The starting design is a 67-residue, three-helix minibinder that lays its third helix across a largely helical face of its target, an anti-sigma factor antagonist from Pseudomonadota. Its other helices add contacts at the edges. All structures and outcomes here come from a prediction model, not from measurement, and real binding may differ.

Target: MELRTEESGEVLTLSPRGRIDHTNCDQFLAAIQPHVDRCGGAGVQLVFDLSELEYISSAGLRCFLMAAKQVKPRGGTVAVAAMNPIVHEIFEISRFHLVFPIFATVSEALEQLSRQAPTQGRS

Starting binder: EDLMEALLAALESGSPEWKKLAKELMKSIKEEFKKRSKNSGNGKYKVIFAIVVNLVYLIVSEFPSDN

Predicted structure:
């Protein structure tokens, strides 16, 4: 499992590749934690680009839930985008579509989160 | 209606409601699984259901609660 990161203004996109399961979930959580720490308030917003994620287990889903748990009290957003059909069904059956804003594409997620960013943040 | 978030909040606060919320969440998951199994192929949903049931177990087991 590899994780790519990209910053675009106030949005940080995290792009895991391959599988997230019990063999690497601690590694995944450790890799995203510095970015989760930056999310919220006047910090960045997070988008997970799941277009290259082929599979996620219970341990992987827990990592996403822990990220949301840390970010929501700080007023941040953790969005999920570009899931394949199997991962999407896992998120829906787990009721994660009620926890995370879901977008069909990363572009839609970036557009939506940019609207939430304070365009007049000088006041 | 956001049973996953409600369960997490109850576990974090030590509220005895977590047991009831966990039961309601599992019921919601089972109902959603049954609907999807009826409307599409059934093989993949066994694996998906197992993943989601185990997630609820992992969440509950991580909070030190005797309430």
């Amino acid at each position: 499992m590899e994780l790519r990161t990209e910053e675009s203004g106030e949005v940080l996109t995290l792009s895991p590749r391959g599988r997230i399961d019990h063999t690497n979930c601690d590694q995944f959580l450790a890799a995203i934690q510095p970015h989760v720490d930056r999310c919220g308030g006047a910090g960045v917003q997070l988008v997970f680009d799941l277009s290259e994620l082929e599979y996620i287990s219970s341990a992987g889903l827990r990592c996403f839930l822990m990220a949301a748990k840390q970010v929501k009290p700080r007023g941040g957003t953790v969005a999920v985008a570009a899931m394949n059909p199997i991962v999407h069904e896992i998120f829906e059956i787990s009721r994660f579509h009620l926890v995370f804003p879901i977008f069909a594409t990363v572009s839609e997620a970036l557009e939506q989160l940019s609207r939430q960013a304070p365009t007049q943040g000088r006041s | 209606e956001d049973l996953m978030e409600a369960l997490l909040a109850a576990l974090e606060s030590g509220s005895p409601e977590w047991k009831k919320l966990a039961k309601e969440l599992m019921k919601s998951i089972k109902e959603e699984f049954k609907k999807r199994s009826k409307n599409s192929g059934n093989g993949k949903y066994k694996v998906i259901f197992a993943i989601v049931v185990n997630l609820v177990y992992l969440i509950v087991s991580e909070f030190p609660s005797d309430n």

Each step makes substitutions in the binder and is compared with the current lead, initially this design.

Do Leu8Ile and Arg36Phe improve or spoil predicted binding?

Prediction: They spoil it badly, leaving no reliable pose. In the lead, Leu8 rests on target Leu65, while Arg36 forms salt bridges with target Glu89 and Glu92. Phenylalanine cannot pair with those acids, though the reshaped side chain at 8 may also contribute.

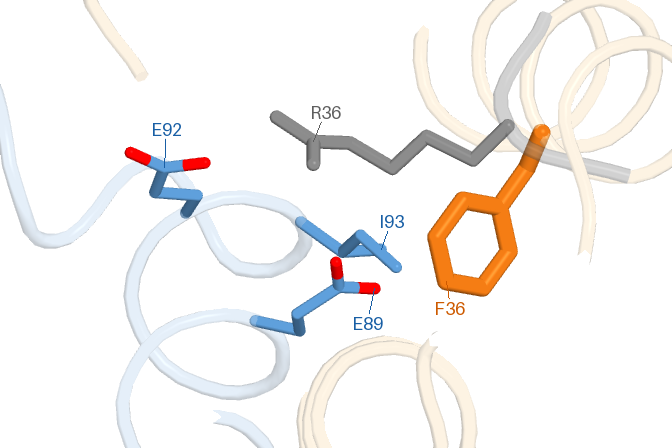
Arg36Phe overlaid on the lead's pose near Glu89, Glu92 and Ile93, with the old side chain gray, the new one orange and target residues blue. The close-ups each come from a single predicted structure, whose polar contacts are dashed; only those that persist from model to model count as bonds in the text.

Is the Glu5Ile, Leu25Asp variant expected to bind more tightly than the lead?

Prediction: No, far less tightly, and its placement is uncertain. Isoleucine cannot keep Glu5's salt bridge to target Lys72. Leu25 only grazes target Arg95, but a charge there might disturb the binder's own packing.

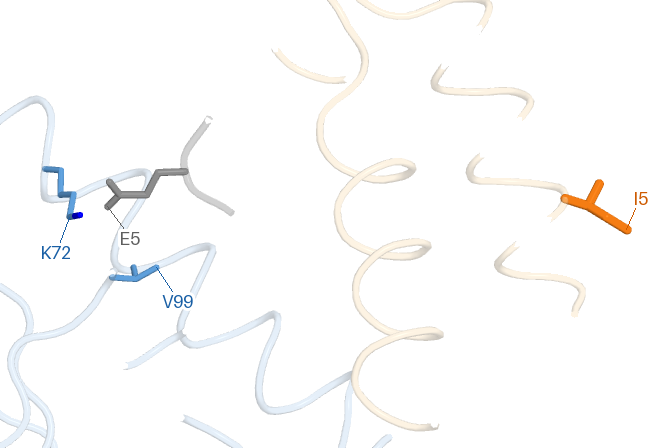
Glu5Ile overlaid on the lead's pose near target Lys72 and Val99.

Do Arg36Lys and Lys44Phe hurt predicted binding?

Prediction: No, it is essentially unchanged. Lysine keeps the positive charge and the salt bridges to target Glu89 and Glu92. Phe44 settles against target Ile86 and Glu89 without evident benefit, and the lead stays.

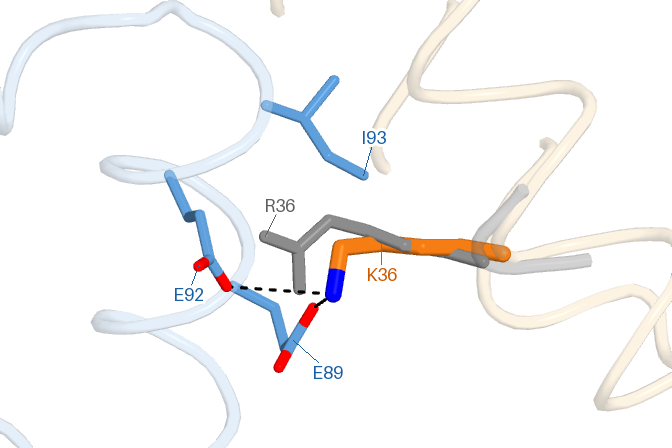
Arg36Lys beside target Glu89, Glu92 and Ile93.

Do Asp2Lys and Leu55Ala help or harm modelled binding?

Prediction: They harm it greatly, and no convincing pose emerges. Leu55, on helix 3, nestles among target Ser58, Leu61, Arg62 and Phe96, where alanine would probably leave a hollow. The charge reversal beside target Leu98 could also matter.

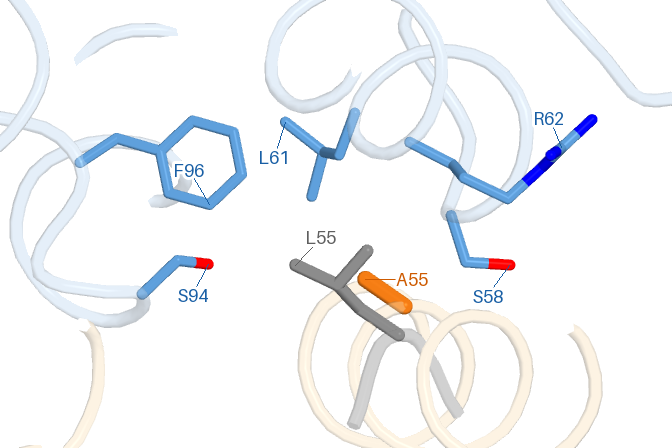
Leu55Ala with target Ser58, Leu61, Arg62 and Phe96.

Would Val52Ala with Phe63Tyr give tighter predicted binding?

Prediction: Yes, much tighter, and this becomes the current lead. Ala52 still touches target Ile93 and Ser94, while Tyr63, in the loop after helix 3, hydrogen-bonds to target Lys69, which phenylalanine only brushed. Binder Ser28 and Ile29 now engage target Arg95, although binder Glu32 comes near the like-charged target Glu92. The smaller alanine may let the helices settle differently, but either substitution could be responsible.

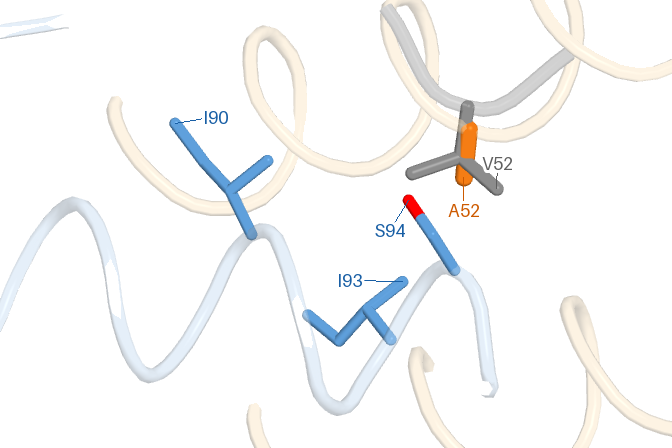
Val52Ala with target Ile90, Ile93 and Ser94.

Do Ile51Leu and Leu55Ile weaken modelled binding?

Prediction: Yes, severely, with no dependable pose. In the lead, Ile51 fits against target Tyr55, Ser57 and Ile90, and Leu55 against the patch around Leu61 and Phe96. Both substitutions merely move a branch point, suggesting that shape matters at one or both sites.

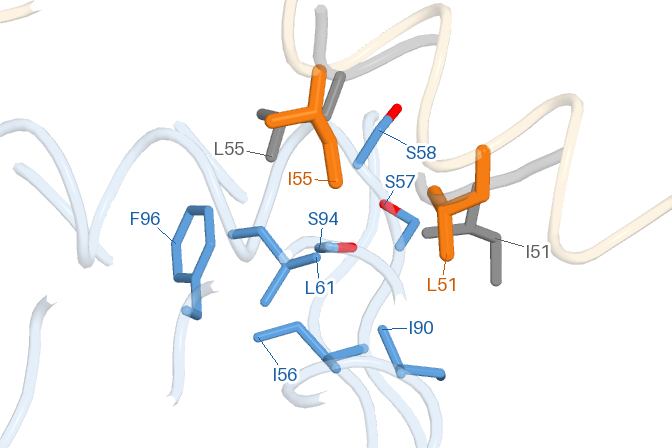
Ile51Leu and Leu55Ile with target Ser57, Ser58, Leu61, Ile90 and Phe96.

Is predicted binding better or worse with Lys44Ile and Tyr57Asp?

Prediction: Seemingly neither, so the lead stands. Residue 44 skims target Ile86 before and after, and residue 57 has no lasting target contact. That peripheral placement probably explains the tolerance.

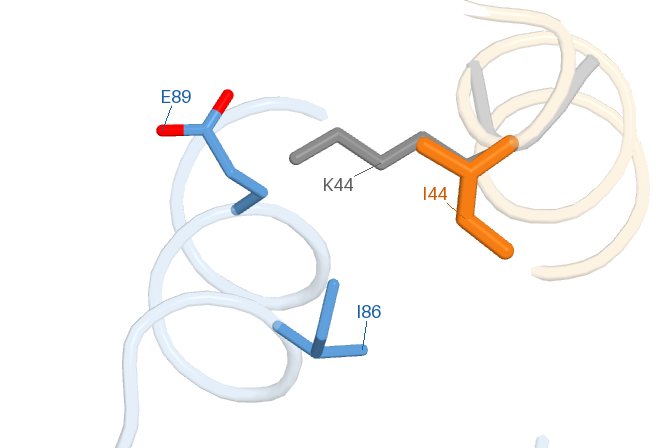
Lys44Ile near target Ile86 and Glu89.

Should the Glu5Asp, Arg36Val variant bind more tightly in the model?

Prediction: No, much less tightly, and it finds no trustworthy pose. Aspartate keeps the charge but may be too short to reach target Lys72. Valine cannot replace Arg36's remaining salt bridge, to target Glu92.

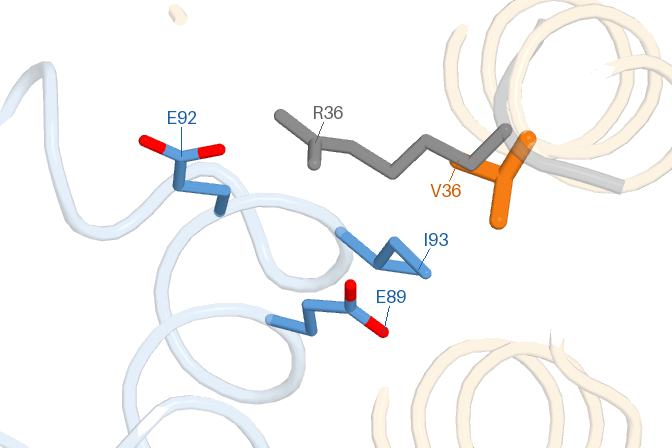
Arg36Val overlaid on the lead's pose near target Glu89, Glu92 and Ile93.

Do Arg36His and Asn54Gln hurt predicted binding?

Prediction: Yes, greatly, and the pose becomes unreliable. Histidine is shorter than arginine and mostly neutral, a poor partner for target Glu92. Glutamine's extra length may also upset the hydrogen bond that Asn54 makes to target Ser58.

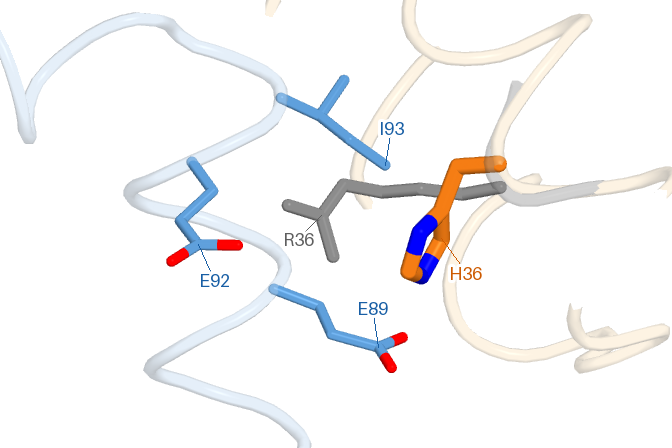
Arg36His overlaid on the lead's pose near target Glu89, Glu92 and Ile93.

Do Ile48Val and Tyr63Phe improve or spoil computed binding?

Prediction: They spoil it. Val48 retains isoleucine's contacts with target Glu89, Ile90 and Ile93, but Phe63 loses the hydrogen bond to target Lys69. This points toward the tyrosine hydroxyl, though valine's smaller bulk may cost something too.

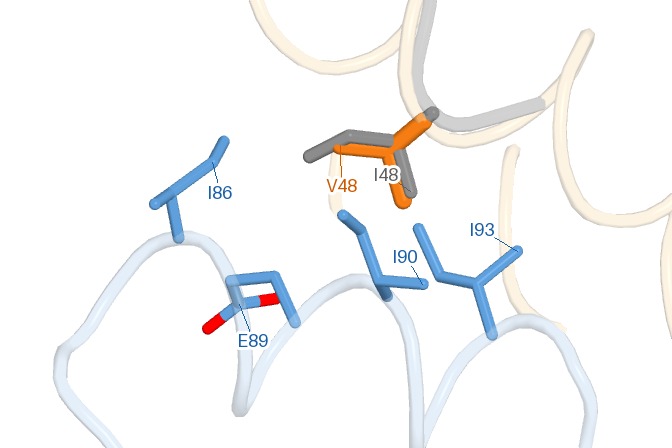
Ile48Val with target Ile86, Glu89, Ile90 and Ile93.

Is the Asp2Ser, Arg36Lys variant predicted to bind more tightly?

Prediction: Yes, far more tightly, and it takes over as the current lead. Ser2 lies against target Leu98, which aspartate hardly reached, and a neutral residue plausibly suits that nonpolar neighbour. Lys36 pairs with both target Glu89 and Glu92, whereas arginine in the preceding lead paired only with Glu92. Lysine brought no gain earlier alongside Lys44Phe, so the benefit may depend on Ser2 or on the altered background.

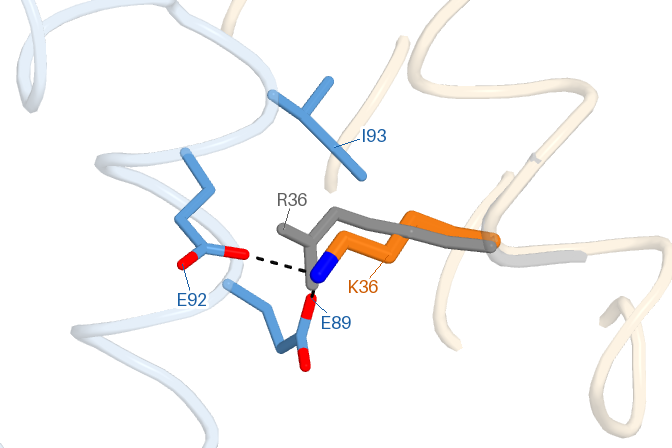
Arg36Lys with target Glu89, Glu92 and Ile93.

Do Met4Val and Phe33Tyr weaken predicted binding?

Prediction: No, it stays about level, and neither is kept. Valine covers the same hydrophobic target residues as methionine: Leu65, Phe96 and Val99. Residue 33 remains at the fringe of target Ile93.

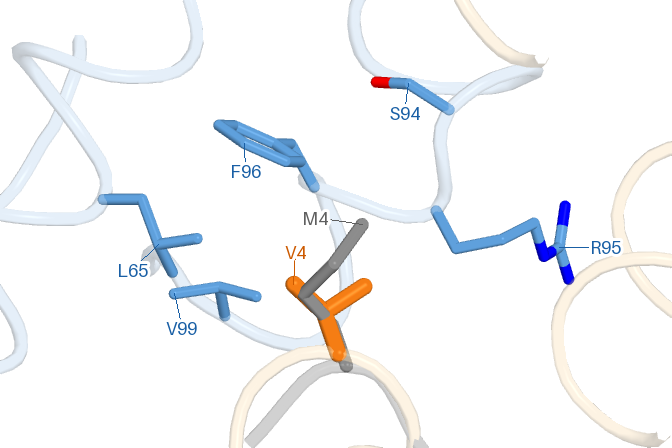
Met4Val with target Leu65, Phe96 and Val99.

Do Tyr45Asp and Phe49Met help or harm modelled binding?

Prediction: They harm it. Tyr45 lay on target Glu89 and Ile93, whereas Asp45 puts a negative charge beside Glu89, and binder Lys36 loses its salt bridge to that residue. Position 49 only grazes target Ile93 either way, making the aspartate the likelier cause.

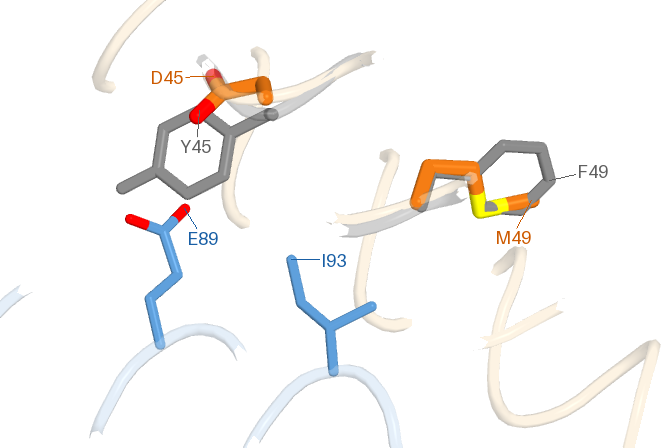
Tyr45Asp and Phe49Met near target Glu89 and Ile93.

Would Glu32Ala with Ser37Ala tighten predicted binding?

Prediction: No, it is about as tight, and the lead remains. Ala32 gives up a salt bridge to target Arg95 but also removes a like charge near target Glu92, and these effects may cancel. Residue 37 makes no consistent target contact.

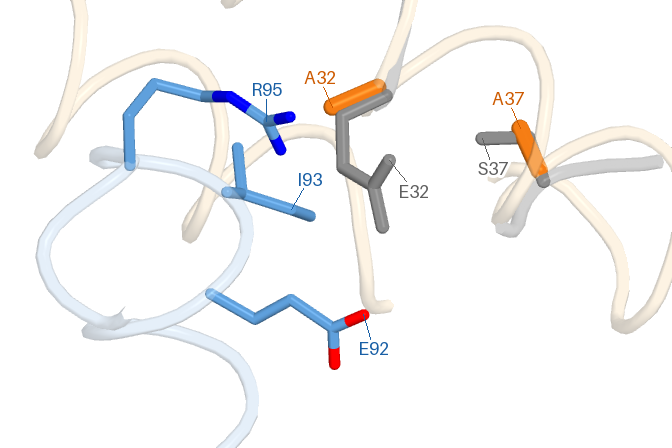
Glu32Ala and Ser37Ala near target Glu92, Ile93 and Arg95.

Do Leu58Phe and Glu62Trp hurt computed binding?

Prediction: Yes, by a wide margin. Phe58 reaches target Ala59 as well as Ser58, and Trp62 still leans on target Arg62, but the salt bridge to that arginine is gone. Aromatic bulk appears a poor exchange for the charge pair.

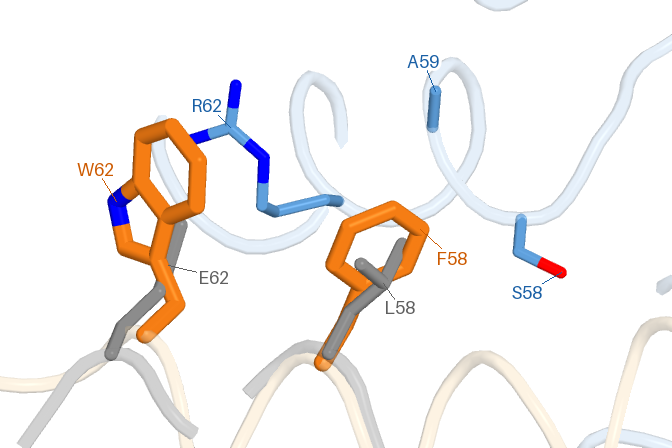
Leu58Phe and Glu62Trp with target Ser58, Ala59 and Arg62.

Is predicted binding better or worse with Glu5Ala and Ile51Thr?

Prediction: Much worse. Ala5 loses touch with target Lys72 and Val99. The smaller, polar Thr51 keeps the backbone hydrogen bond to target Ser58 but no longer meets Tyr55 or Ile90. Either loss could account for the drop.

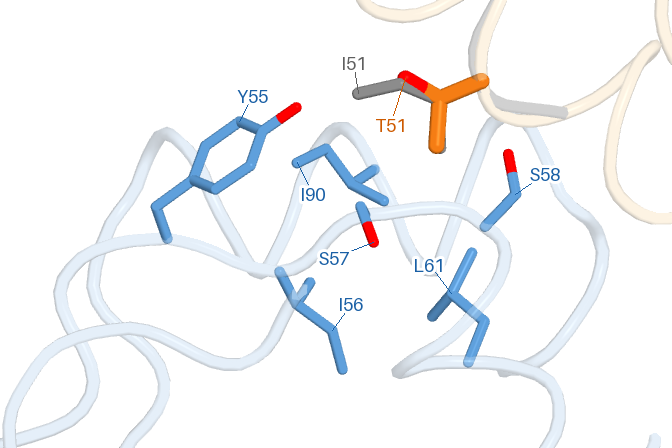
Ile51Thr with target Tyr55, Ser57, Ser58 and Ile90.

The best design carries Asp2Ser, Arg36Lys, Val52Ala and Phe63Tyr. It is predicted to bind far better than the start, with a confidently modelled interface.

Final binder: ESLMEALLAALESGSPEWKKLAKELMKSIKEEFKKKSKNSGNGKYKVIFAIAVNLVYLIVSEYPSDN

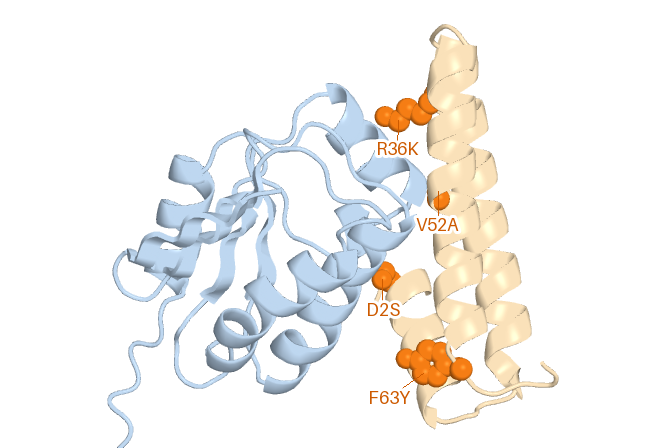
The final complex, with the target pale blue, the binder pale orange and side chains that differ from the start as orange spheres.

Every substitution was tested alongside another, so individual preferences remain inferences. The predictions favor a closely fitted hydrophobic core on helix 3: Ile48 and Ile51 against target Ile90, a small Ala52 by target Ile93 and Ser94, and Leu55 against target Leu61 and Phe96. Tyr45 covers target Glu89 and Ile93, while methionine or valine at 4 serves the patch around target Leu65.

Around that core, they favor matched polar partners: a long, positive residue at 36 for target Glu89 and Glu92, glutamates at 5 and 62 for target Lys72 and Arg62, Asn54 for target Ser58, and Tyr63 for target Lys69. The best design also has a small, neutral residue at 2. They disfavor shrinking or rebranching the side chains at 51 and 55, removing the charges at 5, 36 or 62, and placing an acid beside target Glu89.